The target is a baseplate wedge protein, or possibly one domain of it, from an unclassified tailed phage (Caudoviricetes). Its sequence is: MPSFFKKFPTLSYTVDGYNKDAMNIVTAAVLKRINVDKSYVYQSYDVPNGASAESLAYELYKDPTLCWVFFLVNGMVNPLLDWPMDDSVLEEFVVAKYGSLNAILYFTDLDGYRLDDVAEANVRAFIALGNPMPANVHPVTALESESEANRRRGKITIVAPRYINQFVDLFNKSIEGKV

The starting design is a two-helix minibinder: DDDDDDDDDDEEIEELLEEFERLLEELESLEEFLENADDDSERQKKMKRYYKILKKLVKLELEEIAEALS

Here is the predicted structure of the unmutated complex.
Amino acid sequence: MPSFFKKFPTLSYTVDGYNKDAMNIVTAAVLKRINVDKSYVYQSYDVPNGASAESLAYELYKDPTLCWVFFLVNGMVNPLLDWPMDDSVLEEFVVAKYGSLNAILYFTDLDGYRLDDVAEANVRAFIALGNPMPANVHPVTALESESEANRRRGKITIVAPRYINQFVDLFNKSIEGKV
Amino acid sequence: DDDDDDDDDDEEIEELLEEFERLLEELESLEEFLENADDDSERQKKMKRYYKILKKLVKLELEEIAEALS
């Protein structure tokens, strides 16, 4: 498992944002073709900490194999990276990706705007000389950045449970014609 | 010298096609990962079939984008 994580995360980080945008277009086209692109079919859902896609599918739909519905409607290409992590898995992921939870990725001012390249270089040089972190900047750590990303992963769209059987039937009929 | 509108459209088309090509490459990598996993459960079989279908859907959407640009 750890070796697969290292391979997959590296490849996915290179193309995730790009693949996500394209997959969102594909997802929208599919939902329109199967005539379930109406807002009342879906609802927002906050994934509980530590819930797997399979356990959530069982809770909501009584069928753990329907976790693929979450992946489709949310444009998830790689569920190992696109599904929200519990807190301990997130920390392991951050250490594997960055080498440290506390690696500083960039700085912002107190209003939240990222410093320009010159200002950032000056802050890094100031700290490298052994000085304390300046009070007028905020260092954004790897853990802070990835925790925010993971919080966003946890806010998904689901097919409302009352529509799940119709959704699956319409999807299956659609792909039978596309073989 | 080409029209600025024509140049902008061509660049956007190329970027969009590159995005879909990268998506196809990621889907191929995920299929390869699933085929190399020593797991033949019903869940894994459904996931393998699902990714094959996604590849076909991505290709179909590429065709529709090309038509919309004609």

The site is largely helical. It includes the target's nonpolar F4, F5, F8, L11, A22, M23, I25, V26, W68, F71, L72 and V77, along with polar residues such as D21, R33, E54, D63, T65 and N172. Every structure and binding effect here is computed by a predictive model, and none is measured.

Each variant is built on the running best. Initially that is the starting design, which the model cannot place on the target with confidence.

The first variant is F20->Y + K46->N + E64->D, spanning both binder helices, with no reliable contacts known for the old residues. With these substitutions applied, predicted binding is reduced. The added hydroxyl, lost positive charge and shorter acid leave the placement uncertain, so no contact explains the drop.

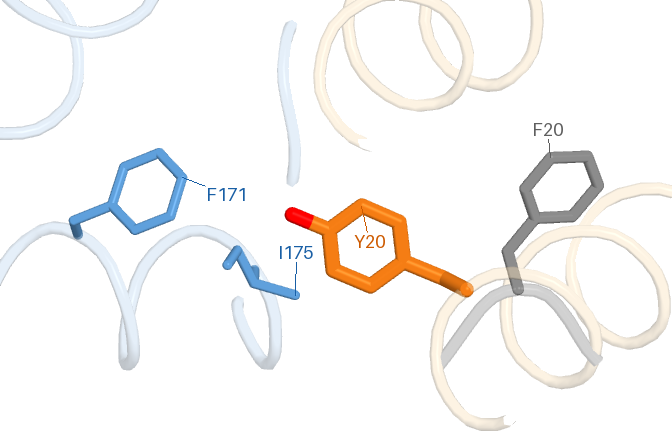
Binder F20->Y is shown with target F171 and I175, the old binder overlaid on the new pose, with the old side chain gray, the new one orange and target residues blue. Here and below, any dashes link polar atoms that lie close in one sampled model; the discussion ignores those that don't recur across predictions.

R49->E reverses a charge on binder helix 2, where the arginine has no established partner. When it comes to this substitution, modelled binding gets worse. There is still no dependable pose from which to read a cause.

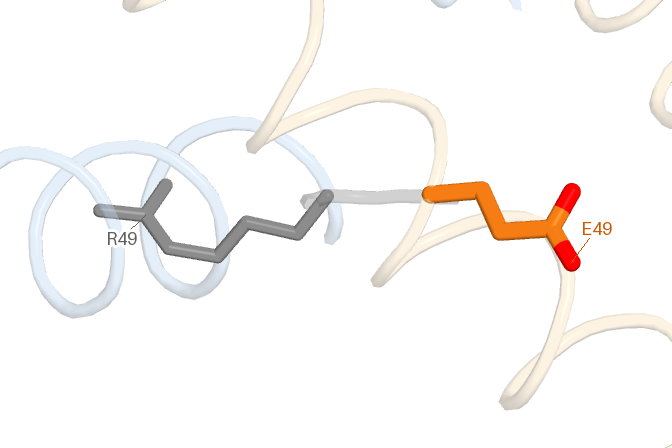
Binder R49->E is shown with the old binder overlaid on the new pose and no target residue near enough to draw.

L23->H puts a polar ring on binder helix 1, replacing a leucine whose contacts are unknown. This form is predicted to perform worse than the running best. Losing nonpolar surface could matter, but the pose is too uncertain to say.

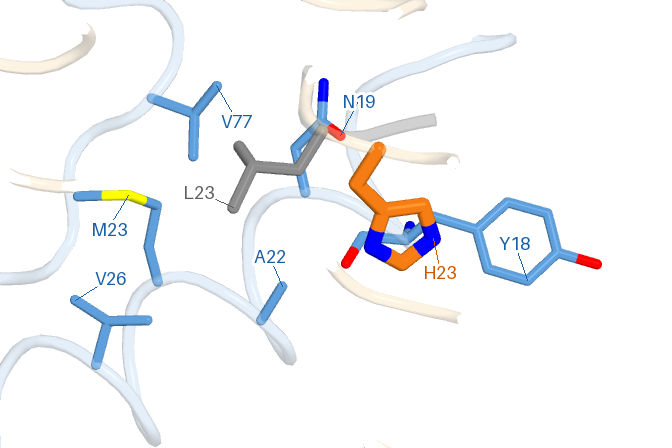
Binder L23->H is shown with target Y18, N19, A22, M23, V26 and V77.

L16->V + F20->A + R43->K trims two hydrophobic side chains on binder helix 1 and swaps one basic residue for another on helix 2, all without assigned partners. Binding is expected to decrease. The binder remains unplaced, and the three effects cannot be separated.

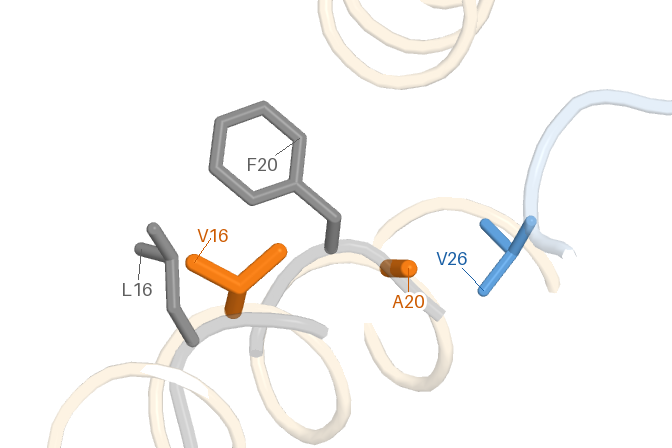
Binder F20->A and L16->V are shown with target V26, the old binder overlaid on the new pose.

E15->T + L30->P + L60->F changes two binder positions on helix 1 and enlarges one on helix 2, again with no trustworthy prior contacts. Modeling suggests that the binder loses affinity. No clear pose emerges. Proline tends to break helices, which makes it a suspect, though it is not tested alone.

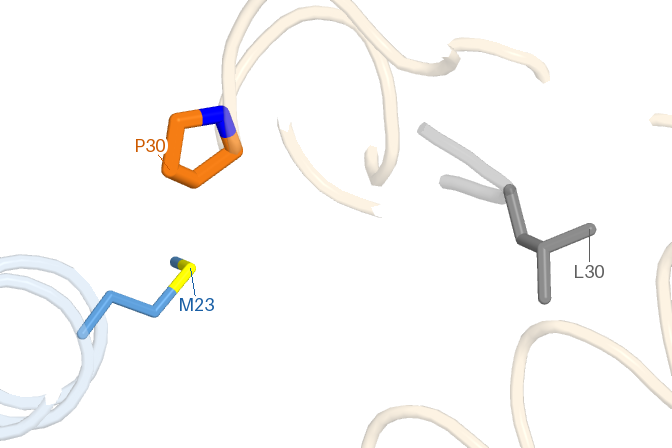
Binder L30->P is shown with target M23, the old binder overlaid on the new pose.

L30->G removes the side chain of that same helix 1 leucine. Following this substitution, predicted binding is essentially unaltered, and it is not kept. The glycine makes no lasting contact with the target, so the leucine apparently contributes little at this stage.

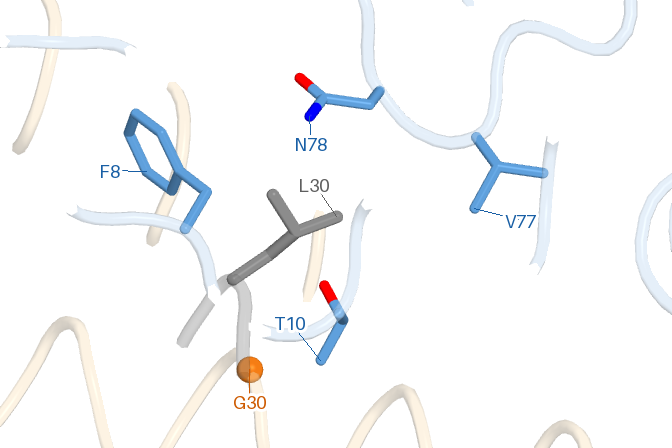
Binder L30->G is shown with target F8, T10, V77 and N78.

F33->W enlarges an aromatic residue on binder helix 1 that has no defined partner. With it applied, computed binding is reduced. The tryptophan cannot be located reliably either, so the cause stays open.

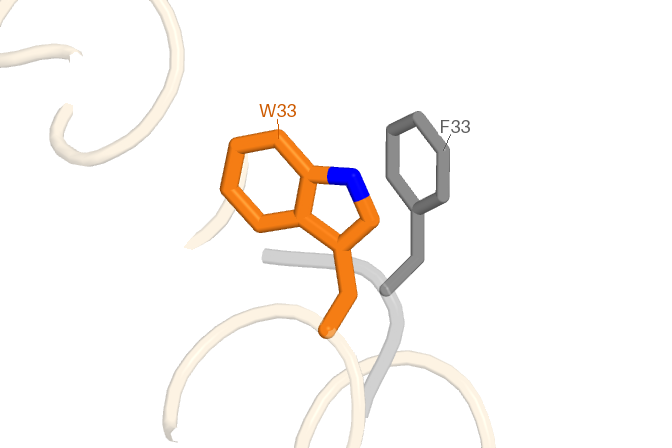
Binder F33->W is shown with the old binder overlaid on the new pose and no target residue within drawing range.

Y50->V replaces a tyrosine of unknown contacts on binder helix 2 with a small branched residue. Here predicted binding gets worse. Without a settled pose, the lost ring and valine's poorer fit to helices are only possible explanations.

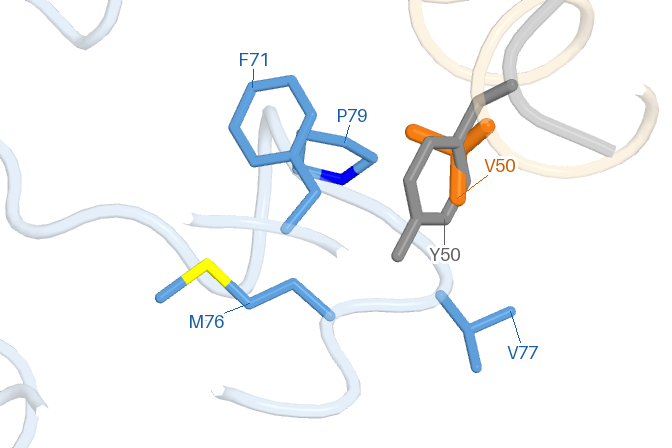
Binder Y50->V is shown with target F71, M76, V77 and P79, the old binder overlaid on the new pose.

E18->R + L27->F + K46->R reverses a charge and adds a ring on binder helix 1 while keeping a positive charge on helix 2. None of the old residues has a known partner. This form is predicted to do worse than the running best, and its uncertain placement offers no explanation.

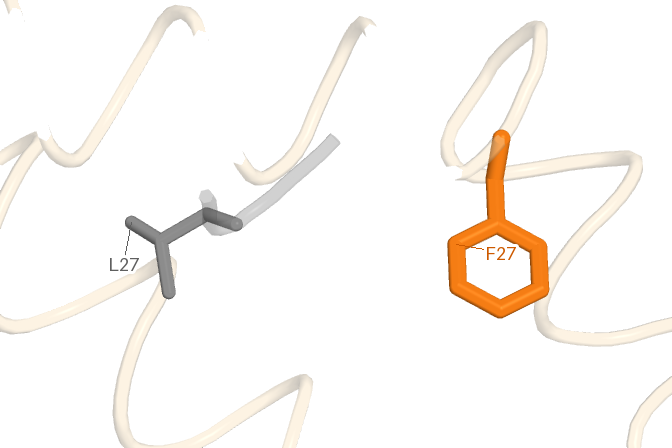
Binder L27->F is shown with the old binder overlaid on the new pose and no target residue close enough to appear.

F33->I gives the binder an aliphatic side chain in place of the helix 1 phenylalanine, whose contacts remain undefined. Binding is expected to stay about level. The pose is still unresolved, and the starting design remains the running best.

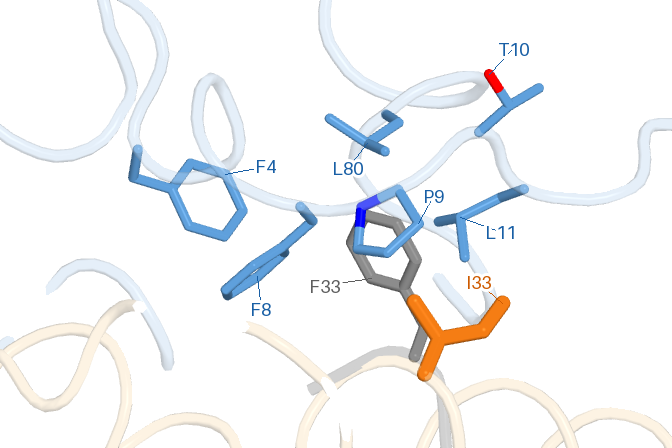
Binder F33->I is shown with target F4, F8, P9, T10, L11 and L80.

L60->V shortens a leucine with no established contacts on binder helix 2. Modeling suggests a large gain in affinity, and this variant becomes the running best. The binder now has a credible pose, yet V60 only grazes target R33, so direct contact hardly explains the gain. Perhaps a smaller side chain lets the rest of the binder settle onto the site. That would fit the earlier decline with phenylalanine here, although that variant carries other substitutions too.

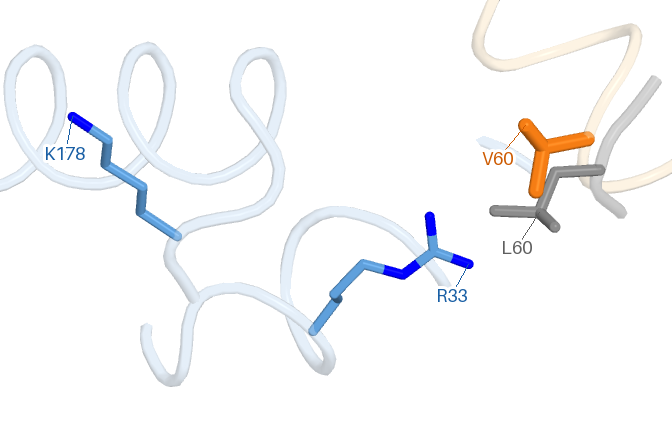
Binder L60->V is shown with target R33 and K178.

On top of V60 comes D6->A + E25->M + R43->Q. Binder D6 and E25, on helix 1, have no persistent target contacts, while R43 on helix 2 rests against target E54. Following these substitutions, predicted binding is enhanced, and all three are carried forward.

A6 and M25 still make no steady contact, but Q43 lies against target F4, F5 and T65 and hydrogen-bonds to the backbone of target P64. A shorter, neutral amide plausibly suits this partly aromatic spot better than arginine does. However, the variant also removes two negative charges from a very acidic binder, so Q43 cannot take the credit alone.

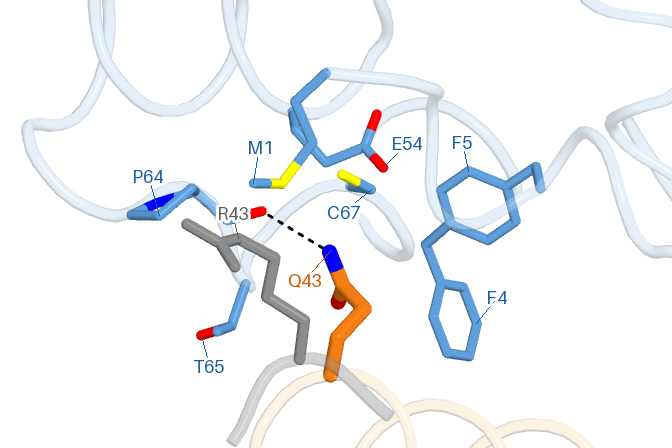
Binder R43->Q is shown with target residues including F4, F5, E54, P64 and T65.

K46->N, now by itself, replaces a helix 2 lysine that forms a salt bridge with target D63 and both touches and hydrogen-bonds to target T65. With it applied, predicted binding is reduced. N46 instead hydrogen-bonds to target E54 and touches target C67. The pose shifts, bringing binder M47 against target P79 and L80 while binder E26 leaves target L11, Y13 and V77. The lysine's charge and reach probably help hold the binder in position.

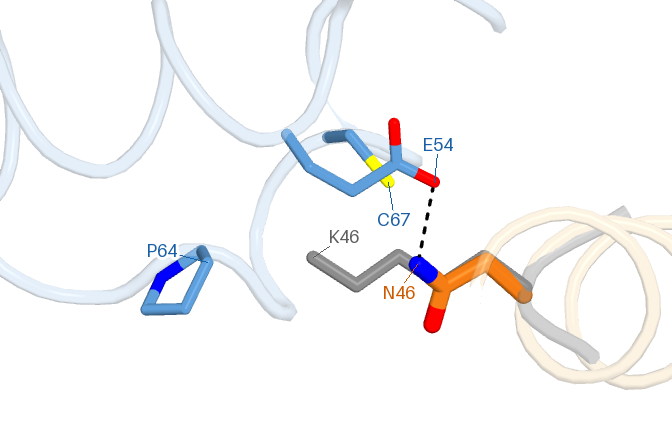
Binder K46->N is shown with target E54, P64 and C67, the old binder overlaid on the new pose.

K46->Q puts a longer amide in place of the same lysine, the partner of target D63 and T65. In this case, modelled binding gets much worse. Q46 touches target T65 and C67 but keeps neither the salt bridge nor the hydrogen bond, and binder L30 loses target P9. Since extra length does not rescue a neutral residue, the missing charge is the likely common cause. The earlier arginine variant cannot test this, because it has other substitutions and no reliable pose.

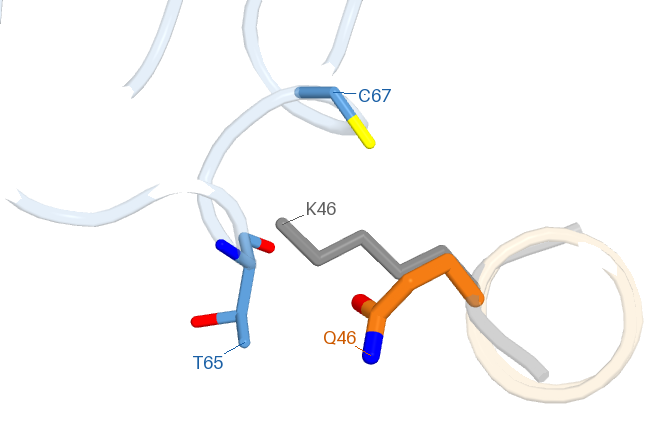
Binder K46->Q is shown with target T65 and C67, the old binder overlaid on the new pose.

Y51->V changes a helix 2 tyrosine that sits against target F8 and hydrogen-bonds to the backbone of target V77. This form is predicted to perform far worse than the running best. V51 holds no steady contact, and the binder moves, with its E26 and L30 giving up contacts along the target's P9 to Y13 loop. New contacts elsewhere, such as binder L23 with target N19, do not compensate. The position seems to need tyrosine's reach, ring and hydroxyl, though their shares cannot be separated.

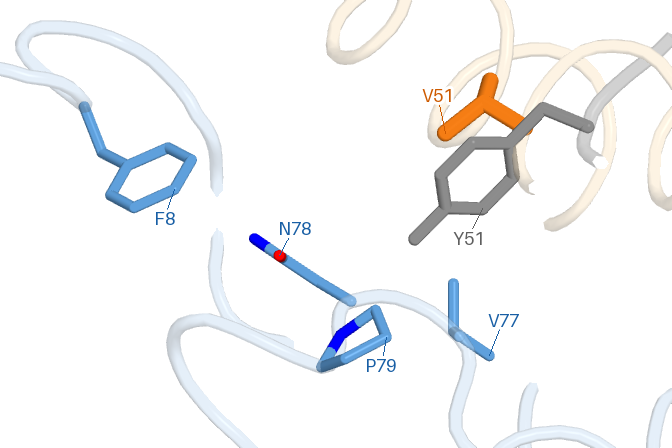
Binder Y51->V is shown with target F8, V77, N78 and P79.

E19->H + R49->K + E61->D alters three charged binder residues. On helix 1, E19 hydrogen-bonds to the backbone of target A22 while lying near the like-charged target D21. On helix 2, R49 hydrogen-bonds to target N172, and E61 touches target V26 and forms a salt bridge with target R33. Binding is expected to decrease sharply.

The model can no longer place the binder. Although K49 and D61 keep their charges, both are shorter and may miss their partners, outweighing any relief of repulsion at position 19. No single substitution can be blamed.

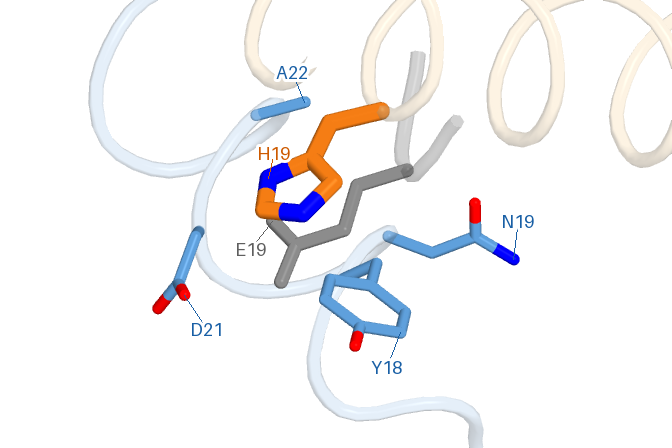
Binder E19->H is shown with target Y18, N19, D21 and A22.

E26->K + L34->N + E61->Q involves both binder helices. E26 lies against target L11, Y13 and V77, L34 against target F4 and F8, and E61 pairs with target R33 beside V26. Modeling suggests that the binder loses affinity.

In a shifted pose, K26 touches target N19 and N34 has no stable partner. Q61 keeps its contact with target V26 but trades the salt bridge for a hydrogen bond to R33. Binder L30 also leaves target F8 and P9. Poorer coverage of the aromatic patch and the lost charge pair may both contribute.

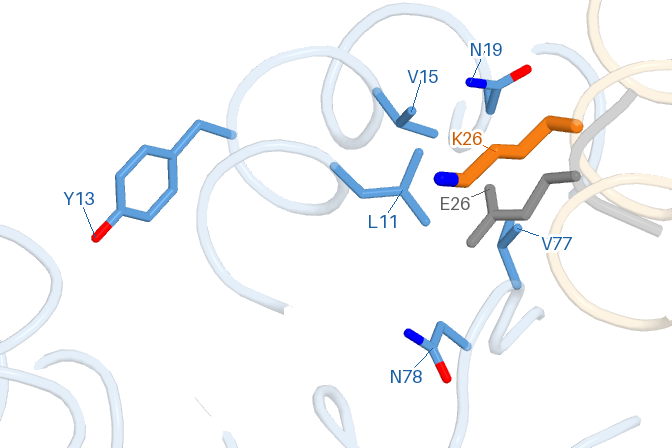
Binder E26->K is shown with target residues including L11, Y13, N19 and V77.

In M25->Y + S29->A + Y50->G, binder M25 starts with no steady contact, and its helix 1 neighbor S29 touches target L11. On helix 2, Y50 rests on target W68 and L72 and hydrogen-bonds to the L72 backbone. Following these substitutions, predicted binding is greatly reduced, and no reliable pose remains. Glycine removes the ring and hydroxyl and tends to loosen helices, so it is the likeliest cause, though it is not isolated here. The earlier decline with Y50->V points the same way.

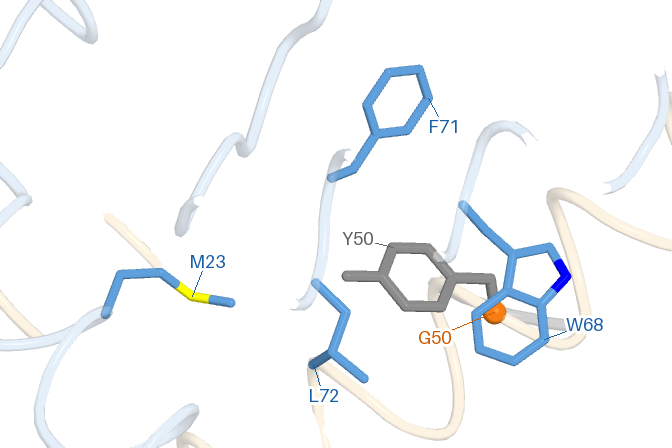
Binder Y50->G is shown with target M23, W68, F71 and L72, the variant overlaid on the earlier design's pose.

The best design overall is D6->A + E25->M + R43->Q + L60->V, which has a confidently modelled interface and is predicted to bind far better than the start. Its sequence is: DDDDDADDDDEEIEELLEEFERLLMELESLEEFLENADDDSEQQKKMKRYYKILKKLVKVELEEIAEALS

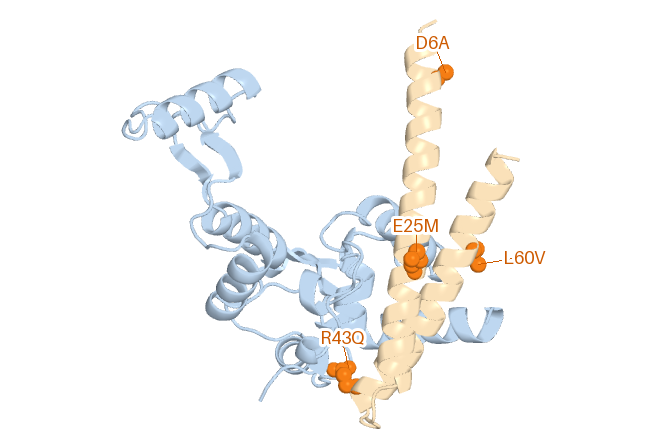
The final complex is shown with the target pale blue, the binder pale orange and the side chains that differ from the start as orange spheres.

For this target, the predictions favor a broad, mostly nonpolar face spread over both binder helices. On helix 1, L16, F20 and L23 cover the target helix around A22 to V26, while E26, L30, F33 and L34 cover the target's F4 to Y13 stretch and V77. On helix 2, M47 meets target F4, F5 and F71, and I53, L54, L57 and V58 extend the nonpolar surface. Most of these roles rest on the modelled contacts rather than on isolated substitutions.

The clearest preferences are for binder lysine at 46, reaching target D63 and T65, tyrosine at 51, against target F8 and the V77 backbone, and the smaller valine at 60, at the edge of the interface. With less certainty, the predictions also favor tyrosine at 50, glutamine at 43, arginine at 49 for target N172, and glutamate at 61 for target R33. They disfavor neutral amides at 46 and small replacements for either tyrosine. Judging from combined variants, they also argue against shortening the charged contacts or putting polar residues in place of the leucines facing target F4 and F8.